Biochemist: This site on a CBS domain-containing protein mixes greasy side chains with lysines and exposed backbone. How does a nanobody cover the nonpolar parts while satisfying the polar ones? Numbering runs sequentially along each chain, with no antibody scheme.

Target: MRVKDIMHNVTKISSDVVVSEAASIMDQKQVGSMLVEKDDKIVGIMTEKDILKKIVAKGKNPDVLRVKDIMSYPIITIDANEHILGASRKLDKHRIRRLIVIENKKIIGKVTSNSISRNLKYSLAKYGSVYTRPEY

Starting nanobody: QVQLQESGGGLVQAGGSLRLSCAASGTTISDYILGWYRQAPGKEREFVATINIFGNTKYADSVKGRFTISRDNAKNTVYLQMNSLKPEDTAVYYCAVLDRVFGPILYWGQGTQVTVSS

Predicted structure:
Amino acid sequence: MRVKDIMHNVTKISSDVVVSEAASIMDQKQVGSMLVEKDDKIVGIMTEKDILKKIVAKGKNPDVLRVKDIMSYPIITIDANEHILGASRKLDKHRIRRLIVIENKKIIGKVTSNSISRNLKYSLAKYGSVYTRPEY
Amino acid sequence: QVQLQESGGGLVQAGGSLRLSCAASGTTISDYILGWYRQAPGKEREFVATINIFGNTKYADSVKGRFTISRDNAKNTVYLQMNSLKPEDTAVYYCAVLDRVFGPILYWGQGTQVTVSS
Repeated sequence: MRVKDIMHNVTKISSDVVVSEAASIMDQKQVGSMLVEKDDKIVGIMTEKDILKKIVAKGKNPDVLRVKDIMSYPIITIDANEHILGASRKLDKHRIRRLIVIENKKIIGKVTSNSISRNLKYSLAKYGSVYTRPEY
Repeated sequence: QVQLQESGGGLVQAGGSLRLSCAASGTTISDYILGWYRQAPGKEREFVATINIFGNTKYADSVKGRFTISRDNAKNTVYLQMNSLKPEDTAVYYCAVLDRVFGPILYWGQGTQVTVSS
């Protein structure tokens, strides 16, 4: 099972958006990360962890600071043809929850630790019982 | 063709300061991440500092609070202010231009020797 088989689309946001609006967009779209753009070019990534560590934990004002002030760089990536176990090891090595998927030097998606785990569980459940409730 | 020329290295006593400069030609640096790396004899080249297009900085733990990276896009130049220098800071220092998205190093400088005597 390759990374490209389980990847999701990426949400993009301007580097100039205020953090409170960016957080609202993350909530509305139910995403934990967004690619950051400046002049239609990717410049970084903003995550829930960035907001927690750089705004909330520091007592900073999310209505004043912008995405470019707290985003992460450079972006940690994985090749689309890598195996999902290789992606899992890379997530663990960098202590991150998501990788940006690249193919031919272009960003084509993202993969998360949750999507790896869910797709492995789905594969195992396909060969298992209809009932998943443990018996006592 | 892209060239990166470091200057400002030399011999300094422990506790002293140096300011490294790196002038770029053949490209404009405004759209790139800029970095400083160093290599001591017998060791691998190691990360020192980066600065992105917005001025956000990262530092290696060993230099944090002592070194300051800065950029001047109008002069096409990146700087490293090194304060409170220690003998373990002795190395060849390289400036680098990195891809702004993925971070692989696209261009290396020639290197400048920094020697910190006790």

Structural biologist: The structures here are computed rather than measured, so every effect on binding is a prediction too.

Biochemist: Say the first step puts K58W+F102V into the binder. Gain, loss, or no real change?

Structural biologist: A large predicted loss. Lys58, in the binder's CDR2, lies against target Tyr73 and hydrogen-bonds to its backbone, while CDR3's Phe102 covers target Thr77, Ile102 and Ile107. Tryptophan removes the amine and valine shrinks the cover, but the variant cannot be placed reliably, so its contacts are unknown.

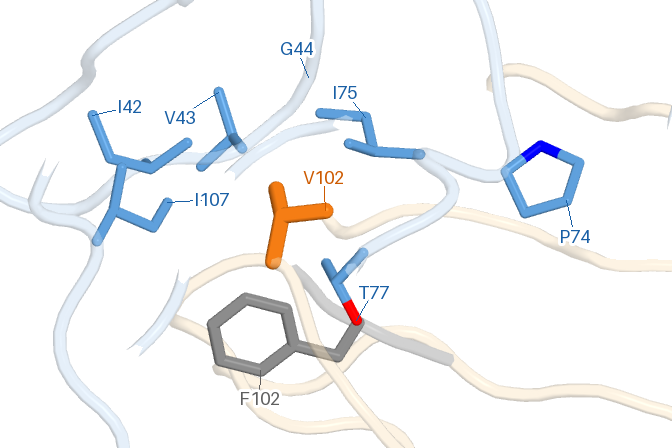
F102V, with the old side chain gray, the new one orange and target residues, including Ile75, Thr77 and Ile107, blue. In every panel, a dashed line is a polar contact in that particular model; the text follows the consensus of the predictions, so the two can differ.

Biochemist: Which should bind more tightly, I51M+N56S or the running best?

Structural biologist: The running best, by prediction. Binder Ile51 only grazes target Tyr73, and binder Asn56 makes a backbone hydrogen bond to it. Serine could keep that bond in principle, so these contacts don't explain the loss.

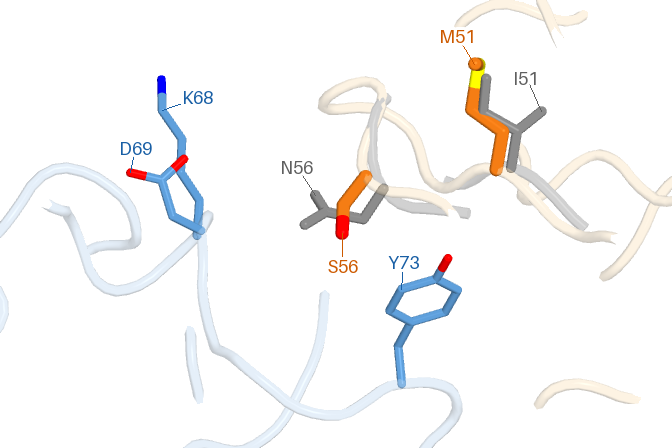
I51M+N56S with target Lys68, Asp69 and Tyr73.

Biochemist: Would N52F+I53L+F54W help or hurt?

Structural biologist: It is predicted to hurt badly. Binder Asn52 meets target Tyr73, binder Ile53 meets target Val43, and binder Phe54 nestles among target Ser15, Lys38, Val43, Lys68 and Met71. The bulkier aromatics may overcrowd CDR2.

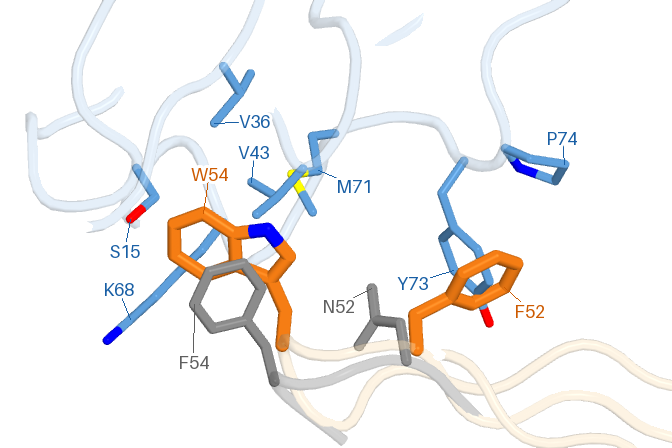
N52F+F54W overlaid on the earlier pose, with target Val43, Met71 and Tyr73.

Biochemist: How would you characterise I51A+V101D+F102I?

Structural biologist: Impaired binding, as modelled. Binder Val101 rests on target Ile42 and pairs its backbone with target Ile75. Aspartate would bring charge into that greasy spot, though losing the neighbouring ring may also matter.

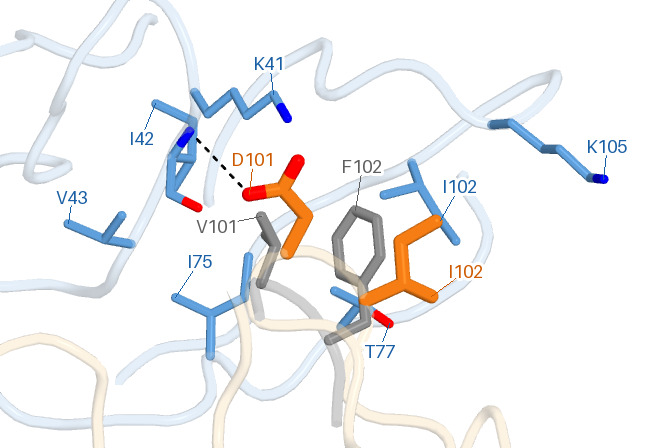
V101D+F102I with target Ile42, Ile75 and Ile102.

Biochemist: Should T50R+F102L count as a gain-of-binding variant?

Structural biologist: No, it is expected to lose binding. Arginine puts a long cation where binder Thr50 skims target Tyr73, and leucine probably covers target Ile102 and Ile107 less fully than phenylalanine.

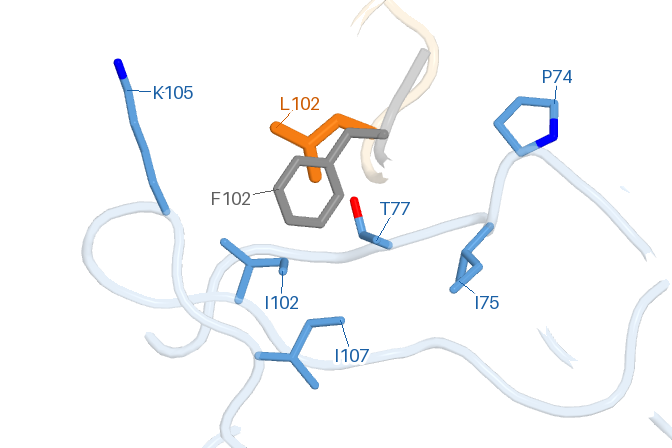
F102L with target Thr77, Ile102 and Ile107.

Biochemist: Is I51V+N52D+F102Y worse than the running best?

Structural biologist: Yes, it is predicted to be worse. Binder Asn52 turns acidic beside target Tyr73, and binder Phe102 gains a hydroxyl near the target's isoleucines. Either group could be costly to bury.

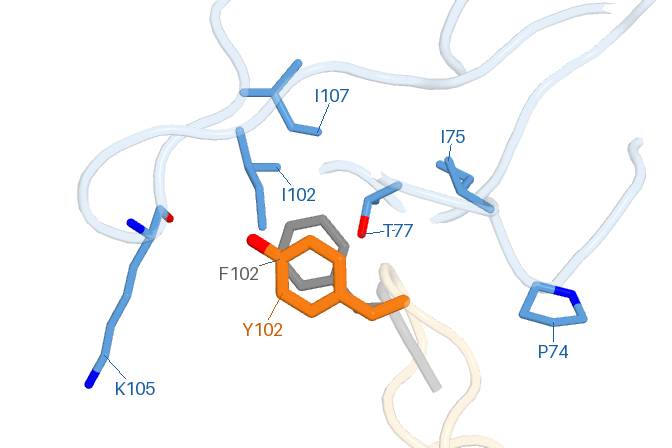
F102Y with target Thr77, Ile102 and Ile107.

Biochemist: Suppose we introduce F54I+F102N. Does binding rise, fall or hold?

Structural biologist: It falls sharply in the prediction. Both binder rings disappear, one from the hollow by target Val43 and Met71, the other from the strand surface at target Ile107. Smaller replacements presumably leave those patches underfilled.

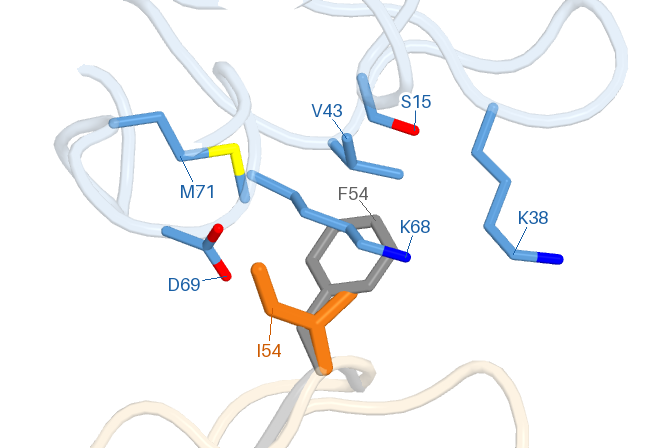
F54I overlaid on the earlier pose, with target Val43, Lys68 and Met71.

Biochemist: Compare I51R+N52L+F54Y with the running best: which binds more tightly?

Structural biologist: The running best, by a wide computed margin. Near target Tyr73, the binder gains a charge and loses an amide, while tyrosine adds a hydroxyl to the ring beside target Met71. Any of these could be responsible.

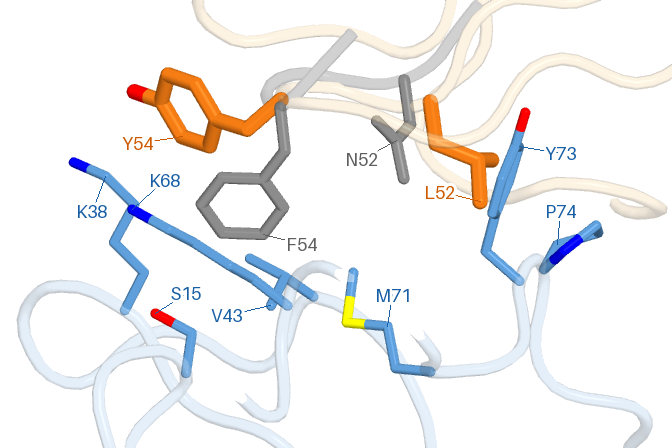
N52L+F54Y overlaid on the earlier pose, with target Val43, Met71 and Tyr73.

Biochemist: Does D31K+I33L help or hurt the interaction?

Structural biologist: It hurts, as modelled. In CDR1, Asp31 brushes target Lys41 and Ile33 leans on target Tyr73. Lysine may repel lysine, and leucine's different branching may suit the ring less well.

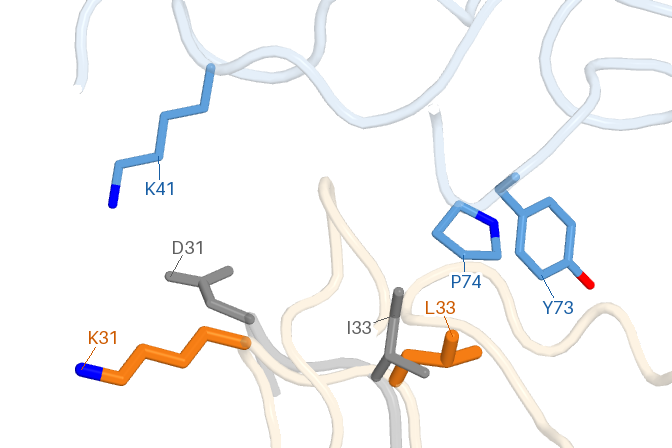
D31K+I33L with target Lys41, Tyr73 and Pro74.

Biochemist: What is the outcome of N52M+N56F+F102L?

Structural biologist: Severely impaired predicted binding. Both binder asparagines beside target Tyr73 become larger and nonpolar, perhaps disturbing the backbone's approach, while CDR3 again loses its ring.

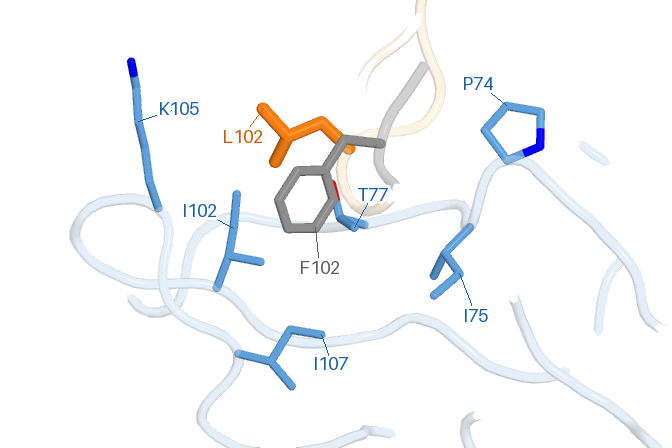
F102L with target Ile75, Ile102 and Ile107.

Biochemist: Does F54M+K58H gain binding?

Structural biologist: No, a loss is predicted. Flexible methionine may fill the hollow by target Val43 less well than a ring, and histidine may not reach the backbone of target Tyr73.

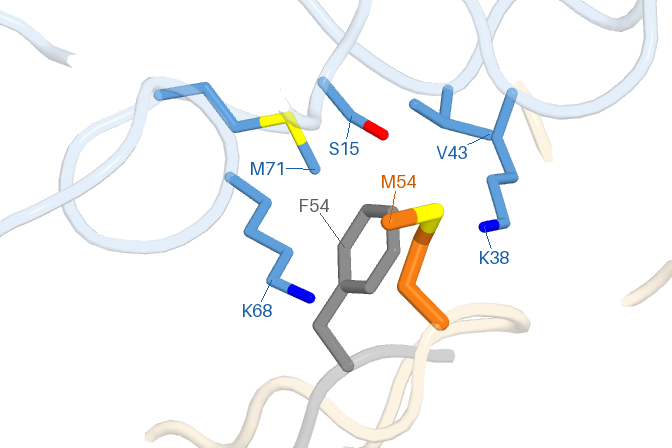
F54M with target Ser15, Val43 and Met71.

Biochemist: Is I33V+K58R+F102T a worse binder than the running best?

Structural biologist: Yes, by prediction. The first two mutations reshape side chains lying against target Tyr73, and threonine offers target Ile102 and Ile107 little nonpolar surface. No variant so far has a trustworthy bound structure, so these reasons are inferences. The starting design remains the running best.

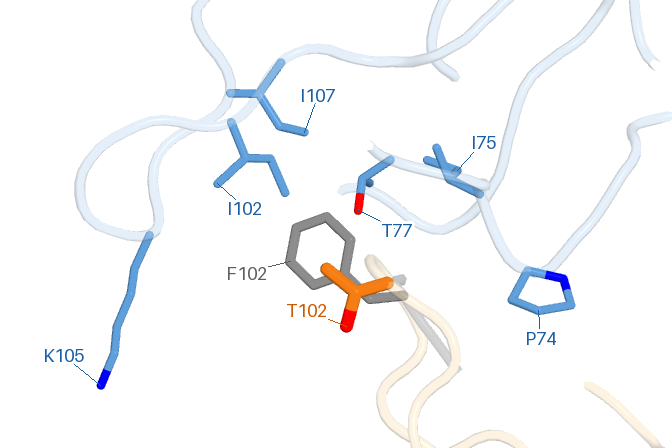
F102T with target Thr77, Ile102 and Ile107.

Biochemist: Say we engineer in T50M+I51T. Gain, loss, or no real change?

Structural biologist: A predicted gain, and the new running best. Where binder Thr50 hardly reaches target Tyr73, Met50 lies against both it and target Pro74. Binder Thr51 stays marginal, like the isoleucine it replaces. Binder Ile53 and Asn56 also settle against target Lys38 and Tyr73, respectively. Methionine's reach is a plausible cause, though the mutations come together.

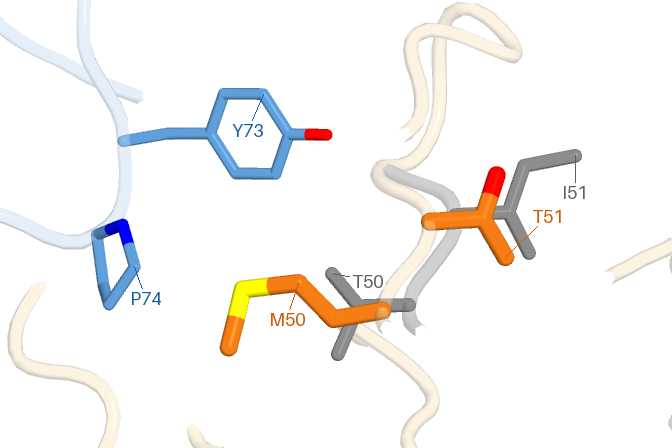
T50M+I51T with target Tyr73 and Pro74.

Biochemist: Which binds more tightly, M50T+T51I+R100K or that new running best?

Structural biologist: The running best is predicted to. Restored binder Thr50 hydrogen-bonds to target Tyr73, but the packing just gained disappears. Binder Lys100, like the arginine, sits by the like charge of target Lys41, and it loses contact with target Val43. The variant is dropped.

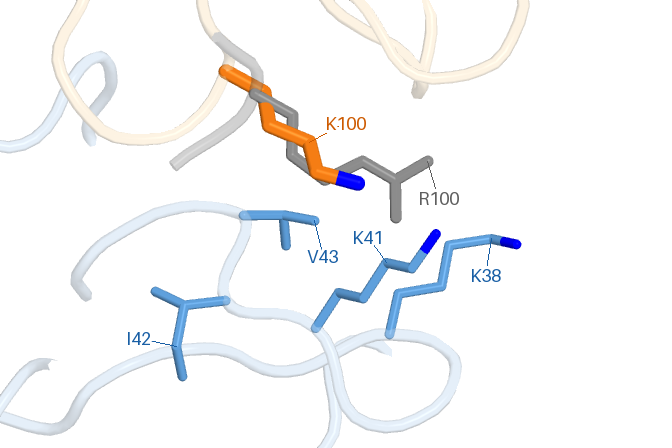
R100K with target Lys41, Ile42 and Val43.

Biochemist: Would S30R+K58I+P104E help or hurt?

Structural biologist: It helps greatly in the prediction, and all three mutations carry forward. Binder Ile58 gives up lysine's hydrogen bond but stays against target Tyr73, and binder Asn52 gains a backbone hydrogen bond to that residue. Isoleucine may be cheaper to bury than lysine. Yet binder Ile33 and Met50 lose touch with target Pro74, binder Asn56 loses its packing against target Tyr73, and binder positions 30 and 104 make no lasting contact before or after. The contacts don't fully explain so large a gain.

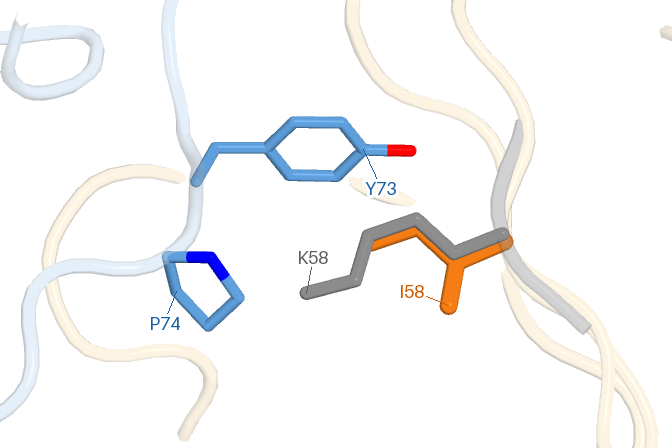
K58I with target Tyr73 and Pro74.

Biochemist: Characterise the binding outcome of F54S+N56L.

Structural biologist: Greatly impaired, as computed, so the running best stands. Serine would largely vacate the hollow that binder Phe54 fills, and leucine might disturb binder Asn56's backbone bond to target Tyr73. No dependable bound structure emerges to check either idea.

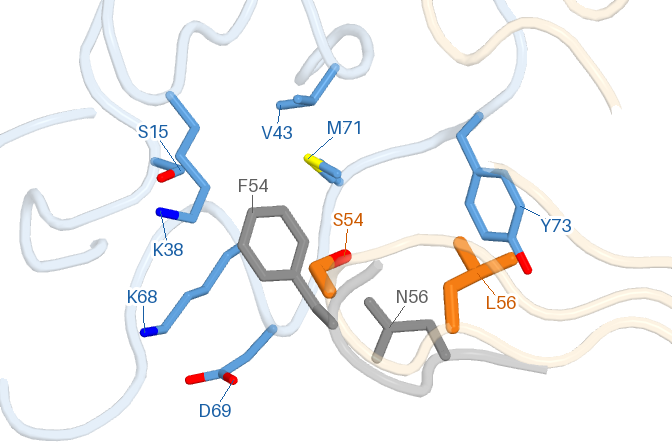
F54S+N56L overlaid on the earlier pose, with target Val43, Lys68, Met71 and Tyr73.

Biochemist: Should I53L+G55D+R100P be considered a gain-of-binding variant?

Structural biologist: Yes, it gains predicted binding and is kept. Binder Leu53 presses against target Lys38 and Val43, which Ile53 only grazes in the running best. Binder Pro100 lightly touches target Ile42 and Val43 and removes the positive charge beside target Lys41. Binder Asp55, like the glycine, has no persistent contact. Closer packing and less repulsion may both contribute.

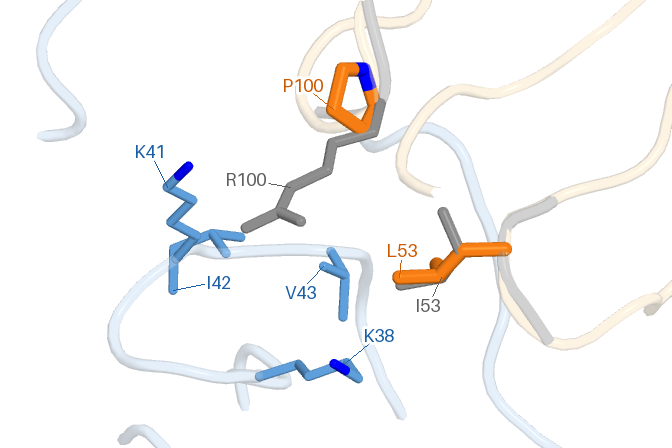
I53L+R100P with target Lys38, Lys41, Ile42 and Val43.

Biochemist: Which design is best overall?

Structural biologist: That one, carrying S30R+T50M+I51T+I53L+G55D+K58I+R100P+P104E. It is predicted to bind far better than the start, with a confidently modelled interface.

Final nanobody: QVQLQESGGGLVQAGGSLRLSCAASGTTIRDYILGWYRQAPGKEREFVAMTNLFDNTIYADSVKGRFTISRDNAKNTVYLQMNSLKPEDTAVYYCAVLDPVFGEILYWGQGTQVTVSS

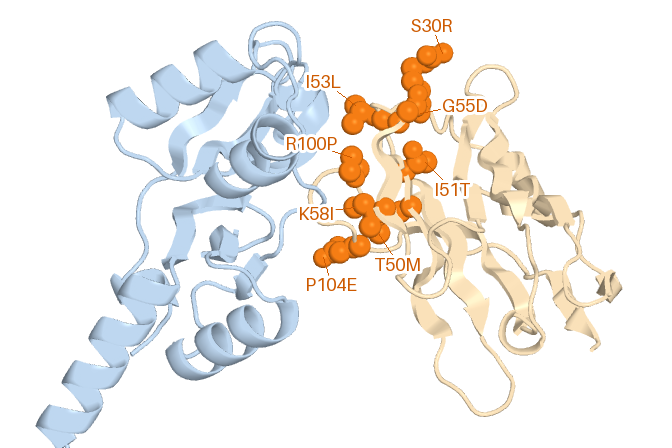
The whole final complex, with the target pale blue, the binder pale orange and side chains that differ from the start as orange spheres.

Biochemist: So what does this target want from a binder?

Structural biologist: The predictions favour two aromatic anchors: binder Phe54 in the hollow around target Val43 and Met71, and binder Phe102 across target Ile75, Thr77, Ile102 and Ile107. Every step replacing either fares worse, though always with other mutations alongside.

They also favour surrounding target Tyr73 with the binder's nonpolar Ile33, Met50 and Ile58, while its compact Asn52 and Asn56 make backbone hydrogen bonds to that loop residue. Binder Asn56 also bonds to the backbone of target Lys68. Aliphatic binder residues complete the interface, with Leu53 against target Lys38 and Val43, and Val101 against target Ile42 and backbone-paired with target Ile75.

The predictions argue against resizing the anchors or making them polar, adding bulk or charge at those asparagines, charging binder position 101, and placing a cation beside target Lys41. Because the mutations come in groups, each of these preferences remains an inference.